# Fitting a minibinder to a core-binding domain

Arginine is an awkward partner for a binder, with a charged tip that favors water and a hydrocarbon stem that can be buried. This site, on a core-binding (CB) domain-containing protein from an unclassified Kitasatospora, mixed arginines with aromatic rings and prolines, posing a problem of both charge and shape for a 94-residue minibinder. All structures and outcomes here were computed predictions, not measurements.

Target sequence: MTLGSLVAVWSHTLVRNDYWPTPHPSRRPLDLHALPRLGARLAITITRADVERLVAALRAEGRLSIATINRVLATLKRVLEFGVRNGHLPNNPALYIRPLPRPA

Starting binder: MSKKSLSAGGKVSEKEIEELRKEILKLLFDSDDSNIVEILYSLLLRFFRSSGAKLAYNKADFWTEYIMDAYEKSPKELEKVLDEFMKFIKKAAN

The two are predicted to dock like this:
């Protein structure tokens, strides 16, 4: 299962709560900022270092605020944790990655 | 069973609902914590689990992302989504 497939399953699970039959907006930060770099990777092969490199790349590009990068990280942590709860992953490689310090 | 199935299994007072709204707003606007999204998720998950809600993880995931998406857009969008959240919880209180 690729990370992209895991995100799709996670997003579909949210819709299955029968709240609304519309595309869930929660994928958008991952679709724009995480999946271009990591989406084709098998989710089980993604390491802590891979996620740290993603965060560093987003920061280096300078297009996103620190708050937005931290949201991408937090959302990715939750998708990976969903993967652990559902037996797709043995552990969450991003669990202990600290968010970037917010500017004063 | 094609209707909204987001009802919580527990009873929640109007006071508890309003206190949750205040806690969310305090977190989003008064906190300097870099972990705001993670704290919001934990807050919502504890709320849904303590109220006996079915699919607590799914509900916490959905509302965390929906609230954070609105917060990043505008204060008006945030108030709209929080109103929807409060209505969702109030239905579950019956």
């Amino acid at each position: 299962m690729t990370l992209g497939s895991l995100v799709a399953v996670w997003s579909h699970t949210l819709v299955r709560n029968d709240y609304w039959p519309t595309p869930h907006p929660s994928r958008r930060p991952l679709d724009l900022h995480a999946l271009p770099r990591l989406g084709a990777r098998l989710a089980i092969t993604i390491t802590r270092a891979d996620v740290e490199r993603l965060v560093a790349a987003l920061r280096a590009e300078g297009r996103l605020s620190i708050a937005t990068i931290n949201r991408v990280l937090a959302t990715l942590k939750r998708v990976l944790e969903f993967g652990v709860r559902n037996g797709h992953l043995p552990n969450n490689p991003a669990l202990y990655i600290r968010p970037l310090p917010r500017p004063a | 069973m094609s209707k909204k199935s987001l009802s919580a299994g527990g009873k929640v007072s109007e006071k508890e609902i309003e206190e949750l709204r205040k806690e969310i707003l305090k977190l989003l606007f008064d906190s300097d914590d870099s972990n705001i999204v993670e704290i919001l998720y934990s807050l919502l998950l504890r709320f849904f689990r303590s109220s006996g809600a079915k699919l607590a993880y799914n509900k916490a995931d959905f509302w965390t992302e929906y609230i954070m998406d609105a917060y990043e857009k505008s204060p008006k969008e945030l108030e709209k989504v929080l109103d929807e959240f409060m209505k969702f919880i109030k239905k579950a209180a019956n």

A script chose the replacements, and each mutant was built from and compared with the best design so far, the incumbent.

## Glu65 to Arg and Asp69 to Tyr

On the binder's third helix, Glu65 formed salt bridges with target Arg71 and Arg78, hydrogen-bonded to Thr75 and touched Ser26. Binder Asp69 also paired with Arg71. Replacing both left the predicted hold far looser, and the starting design stayed.

The mutant could not be placed reliably on the target. Removing acids and adding positive charge beside arginines probably turned attraction into repulsion, though neither replacement was tested alone.

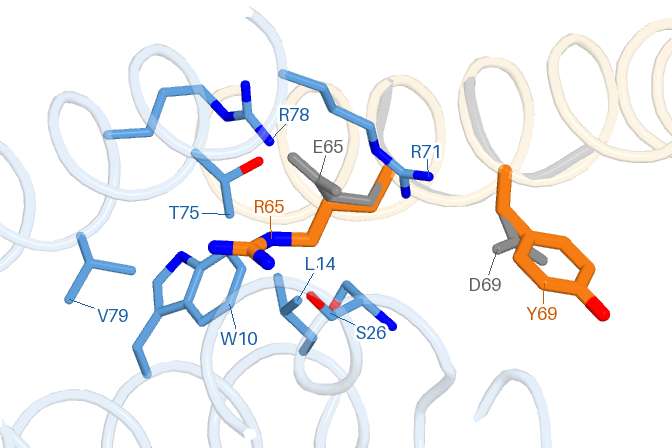
Glu65 to Arg and Asp69 to Tyr overlaid on the earlier pose, with old side chains gray, new ones orange, and target residues including Arg71, Thr75 and Arg78 blue. Here and below, any dashes link polar atoms that lie close in one sampled model; only those that persist from model to model count as bonds in the text.

## Lys4 to Met

Lys4, in the binder's N-terminal loop, had no lasting contact with the target. The mutant's predicted affinity was maintained, and the incumbent stayed. Methionine found no partner either, and binder Asn35 lost its contact with target Pro99 at no evident cost.

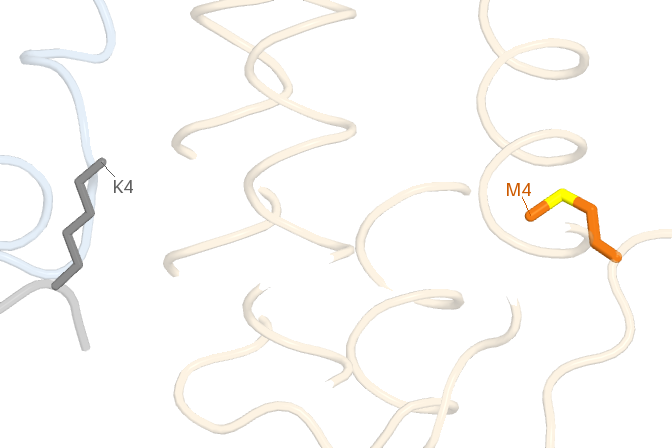
Lys4 to Met, with the old binder overlaid on the new pose and no target residue nearby.

## Tyr41 to Phe and Phe88 to Ile

Tyr41, on the binder's second helix, lay against target Arg78, while Phe88, on its fourth, grazed target Tyr19. Together the replacements destabilized the modelled complex and were dropped.

No dependable binding arrangement emerged. Losing the tyrosine's polar hydroxyl or the ring at position 88 could have mattered, but their effects could not be separated.

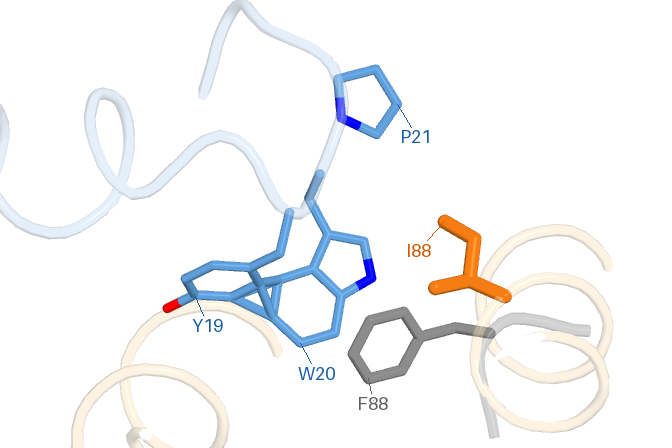
Phe88 to Ile beside target Tyr19, Trp20 and Pro21.

## Ser5 to Asn

Ser5, in the binder's N-terminal loop, had no regular partner on the target. Asparagine left the computed hold much as it was and was not kept. It too stayed off the interface, which probably explained the indifference.

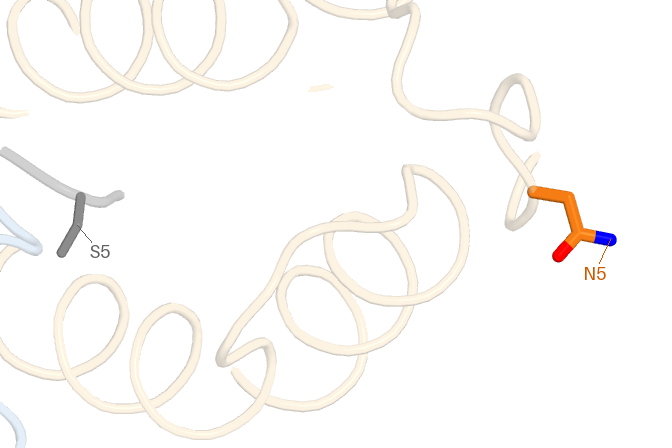
Ser5 to Asn, with the old binder overlaid on the new pose and no target residue in range.

## Lys3 to Leu

Binder Lys3 made no persistent target contact. Predicted affinity was maintained with leucine, so the incumbent stood.

Leucine did not engage the target. Elsewhere, the backbone of binder Asp32 gained a hydrogen bond to target Arg102, and binder Leu55 settled against target Asn17, without apparent benefit.

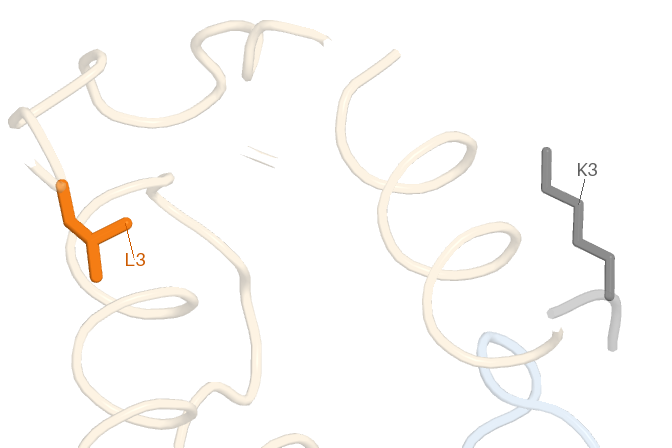
Lys3 to Leu, with the old binder overlaid on the new pose and no target residue close enough to show.

## Tyr41 to His

Binder Tyr41, which rested on target Arg78, was now replaced alone. Histidine stabilized the predicted complex, and this mutant became the incumbent.

The smaller ring still lay against Arg78, while binder Trp63 gained contact with target Trp20. Binder Asp61 lost its salt bridge to Arg78, and binder Glu65 its packing there. A compact, polar ring may have let the helices settle differently, although these mixed changes offered no clear explanation.

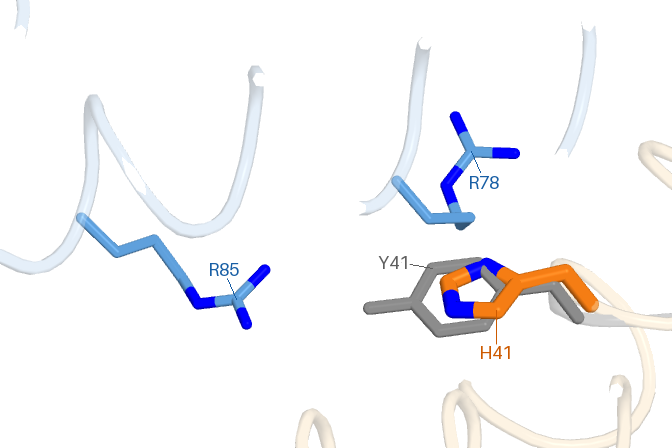
Tyr41 to His near target Arg78 and Arg85.

## Asn35 to Ala and Leu55 to Glu

Both residues sat in binder loops, Asn35 against target Pro99 and Leu55 just brushing target Asn17. The mutant's predicted affinity increased, and both replacements were carried forward.

Ala35 only skimmed Pro99, but Glu55 formed a salt bridge with target Arg16. Binder Asn58 gained a hydrogen bond to target Arg85, and binder Glu65 a contact with target Ser26. Turning a little-used hydrophobic side chain into a charge partner plausibly helped, though alanine may have contributed.

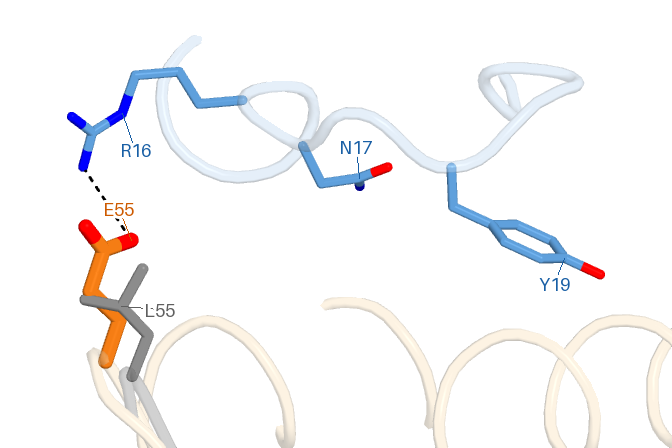
Leu55 to Glu beside target Arg16, Asn17 and Tyr19.

## Glu65 to Tyr

In the incumbent, Glu65 bridged target Arg71 and Arg78, hydrogen-bonded to Thr75 and touched Trp10 and Ser26. Tyrosine made the predicted hold far looser and was rejected.

The binder's position became uncertain. A bulky, neutral ring presumably could not replace a carboxylate held between arginines, a reading consistent with the earlier mutant carrying arginine here.

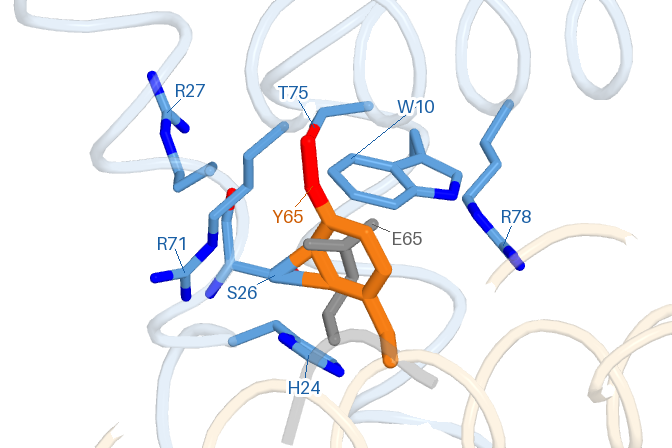
Glu65 to Tyr among target Trp10, Ser26, Arg71, Thr75 and Arg78.

## Glu84 to Asp

Glu84, on the binder's fourth helix, had no consistent target contact. Shortening it left the modelled complex about as stable as before, and glutamate stayed.

Asp84 touched and hydrogen-bonded to target Trp20, which binder Lys87 and Phe88 also reached. Binder Phe62 met target Pro25, while binder Glu65 left target Ser26. The added contacts perhaps only repaid the cost of displacing water.

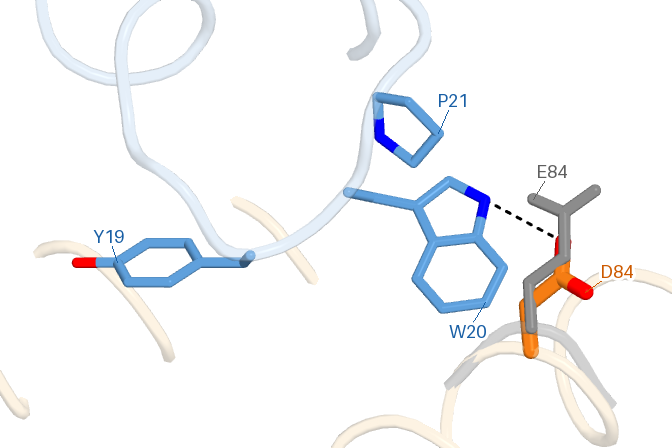
Glu84 to Asp near target Tyr19, Trp20 and Pro21.

## Glu55 to Tyr

Binder Glu55 was paired with target Arg16. Tyrosine loosened the predicted hold, so the incumbent remained.

The ring found no stable partner, and binder Asn58 lost its hydrogen bond to target Arg85. Neither tyrosine nor the original leucine could offer Arg16 a negative charge, which suggested why glutamate suited this loop.

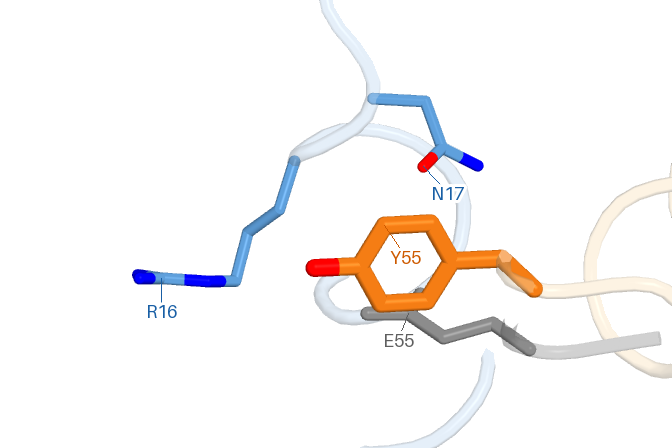
Glu55 to Tyr beside target Arg16 and Asn17.

## Glu72 to Asp

Glu72, on the binder's third helix, formed a salt bridge with target Arg71. With aspartate, predicted affinity decreased sharply, and the mutant was discarded.

Asp72 still made the bridge, so the contacts did not explain the loss. Aspartate's shorter reach or weaker preference for helices might have been responsible.

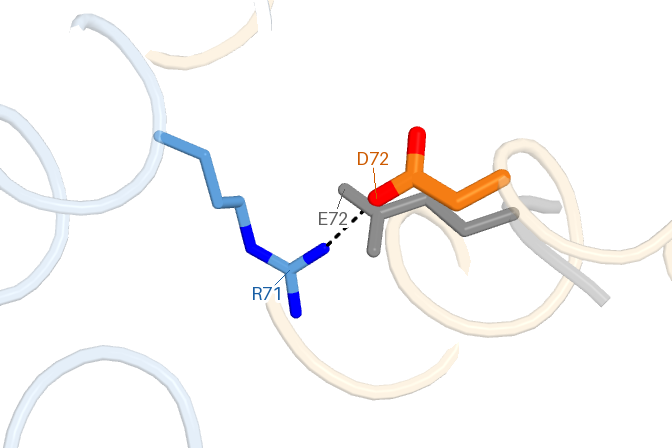
Glu72 to Asp beside target Arg71.

## Ser34 to Asp and Glu84 to Asp

Ser34, in a binder loop, touched target Pro99 and hydrogen-bonded to the backbone of Leu100 and Arg102. Binder Glu84 had no lasting partner. The replacements left the complex's predicted stability essentially unchanged, and neither was kept.

Asp34 lay against target Pro99 and Pro101 and formed a salt bridge with Arg102, keeping the bond to that residue's backbone but losing the one to Leu100. Binder Asp84 touched target Trp20. Gains and losses may have cancelled.

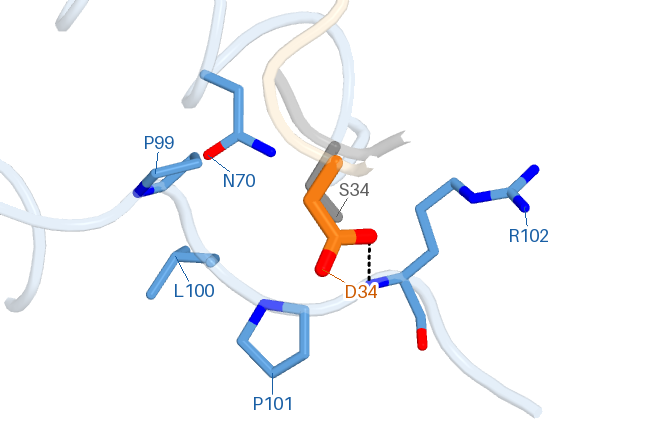
Ser34 to Asp beside target Asn70 and the stretch from Pro99 to Arg102.

## Phe88 to Tyr

Binder Phe88 leaned on target Tyr19. Adding a hydroxyl left the computed hold about as it was, and phenylalanine stayed. Tyr88 touched both Tyr19 and target Trp20, suggesting that either ring served this aromatic patch similarly.

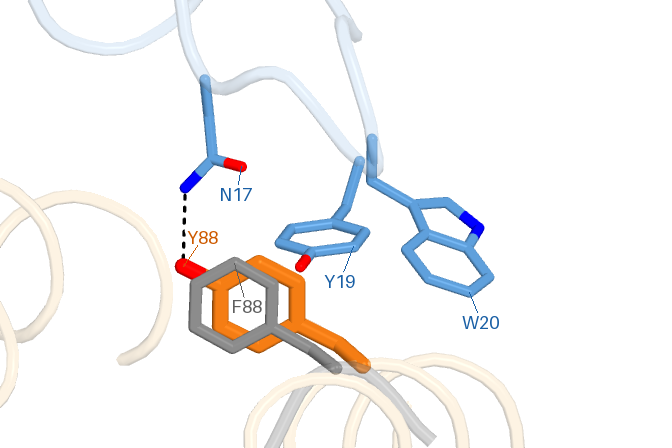
Phe88 to Tyr near target Asn17, Tyr19 and Trp20.

## Val37 to Pro

Val37, near the start of the binder's second helix, nestled against target Arg71 and Ala74. The proline mutant's predicted affinity increased, making it the incumbent.

Pro37 kept those contacts, and binder Glu38 also reached Ala74. Proline often suits a helix's first turn, where its missing amide hydrogen costs little, so it may have stiffened this segment in a useful shape.

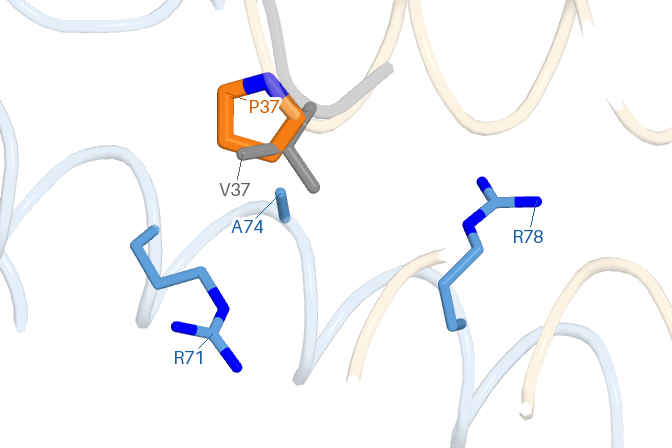
Val37 to Pro beside target Arg71, Ala74 and Arg78.

## Asn58 to Pro

Asn58, on the binder's third helix, touched target Leu14 and hydrogen-bonded to Arg85. Proline destabilized the modelled complex and was not retained.

Pro58 only grazed target Leu14, Asn17 and Trp20, and its side chain could not hydrogen-bond. That loss, perhaps with backbone strain, apparently outweighed binder Phe62 meeting target His24 and binder Glu65 bridging to target Arg78.

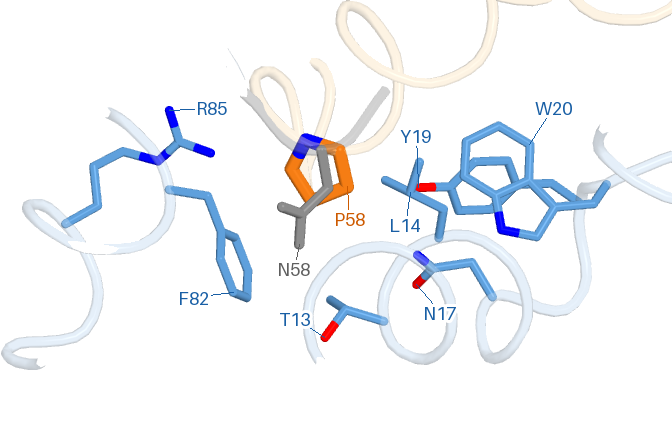
Asn58 to Pro among target Leu14, Asn17, Trp20 and Arg85.

## Ser34 to Ala

Binder Ser34 rested on target Pro99 and hydrogen-bonded to the backbone of Leu100 and Arg102, while its own backbone bonded to target Asn70. Alanine left the predicted hold roughly as it was, and serine stayed.

Ala34 kept only the Asn70 and Pro99 contacts. The hydroxyl's bonds were probably worth little more than bonds to water.

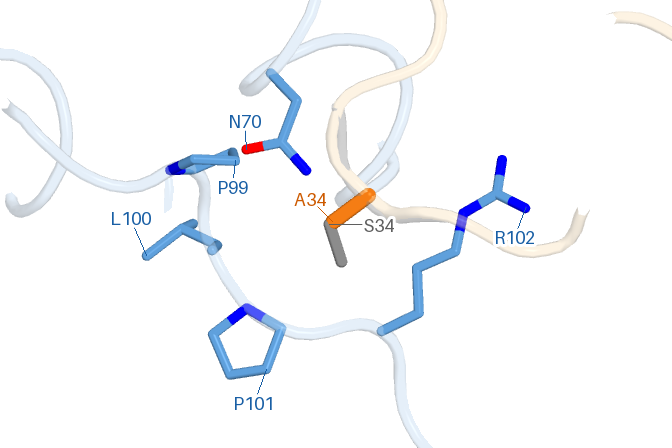
Ser34 to Ala near target Asn70, Pro99, Leu100 and Arg102.

## The resulting design

The best design carried Asn35 to Ala, Val37 to Pro, Tyr41 to His and Leu55 to Glu. It was predicted to bind far better than the start, with a confidently modelled interface.

Final binder: MSKKSLSAGGKVSEKEIEELRKEILKLLFDSDDSAIPEILHSLLLRFFRSSGAKEAYNKADFWTEYIMDAYEKSPKELEKVLDEFMKFIKKAAN

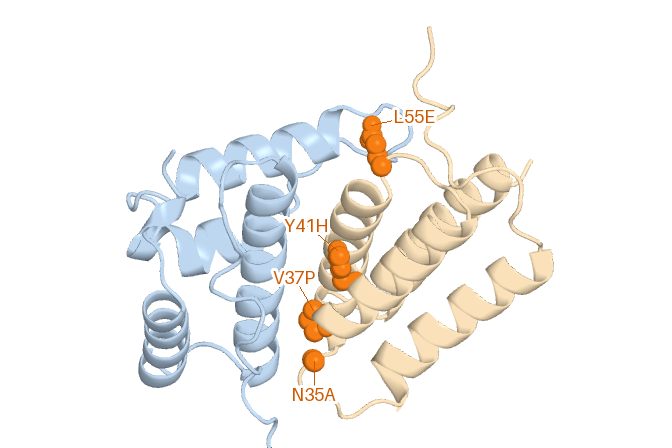
The final complex, with the target pale blue, the binder pale orange and side chains that differ from the start as orange spheres.

## What this target wanted

The predictions favored an acidic face on the binder's third helix, with Asp61 meeting target Trp10 and Arg85, and Glu65, Asp69 and Glu72 surrounding target Arg71. Binder Asn58 supplied a polar partner for Arg85, while binder Asp32 and Glu38 paired with target Arg102 and Lys77, respectively. Glutamate was also preferred at binder position 55, although its bridge to target Arg16 was not among the final contacts.

Around these charges, the predictions favored proline at binder position 37 and histidine at 41. Binder aromatics Phe62, Trp63 and Phe88 covered the target patch of Leu14, Tyr19, Trp20 and Pro21. Replacements at binder positions 3 to 5, 34 and 84 made little difference, even when they added contacts.

The predictions argued against a bulky neutral or positive residue at binder position 65, a shorter acid at 72, tyrosine at 55, proline at 58, and phenylalanine at 41 combined with isoleucine at 88.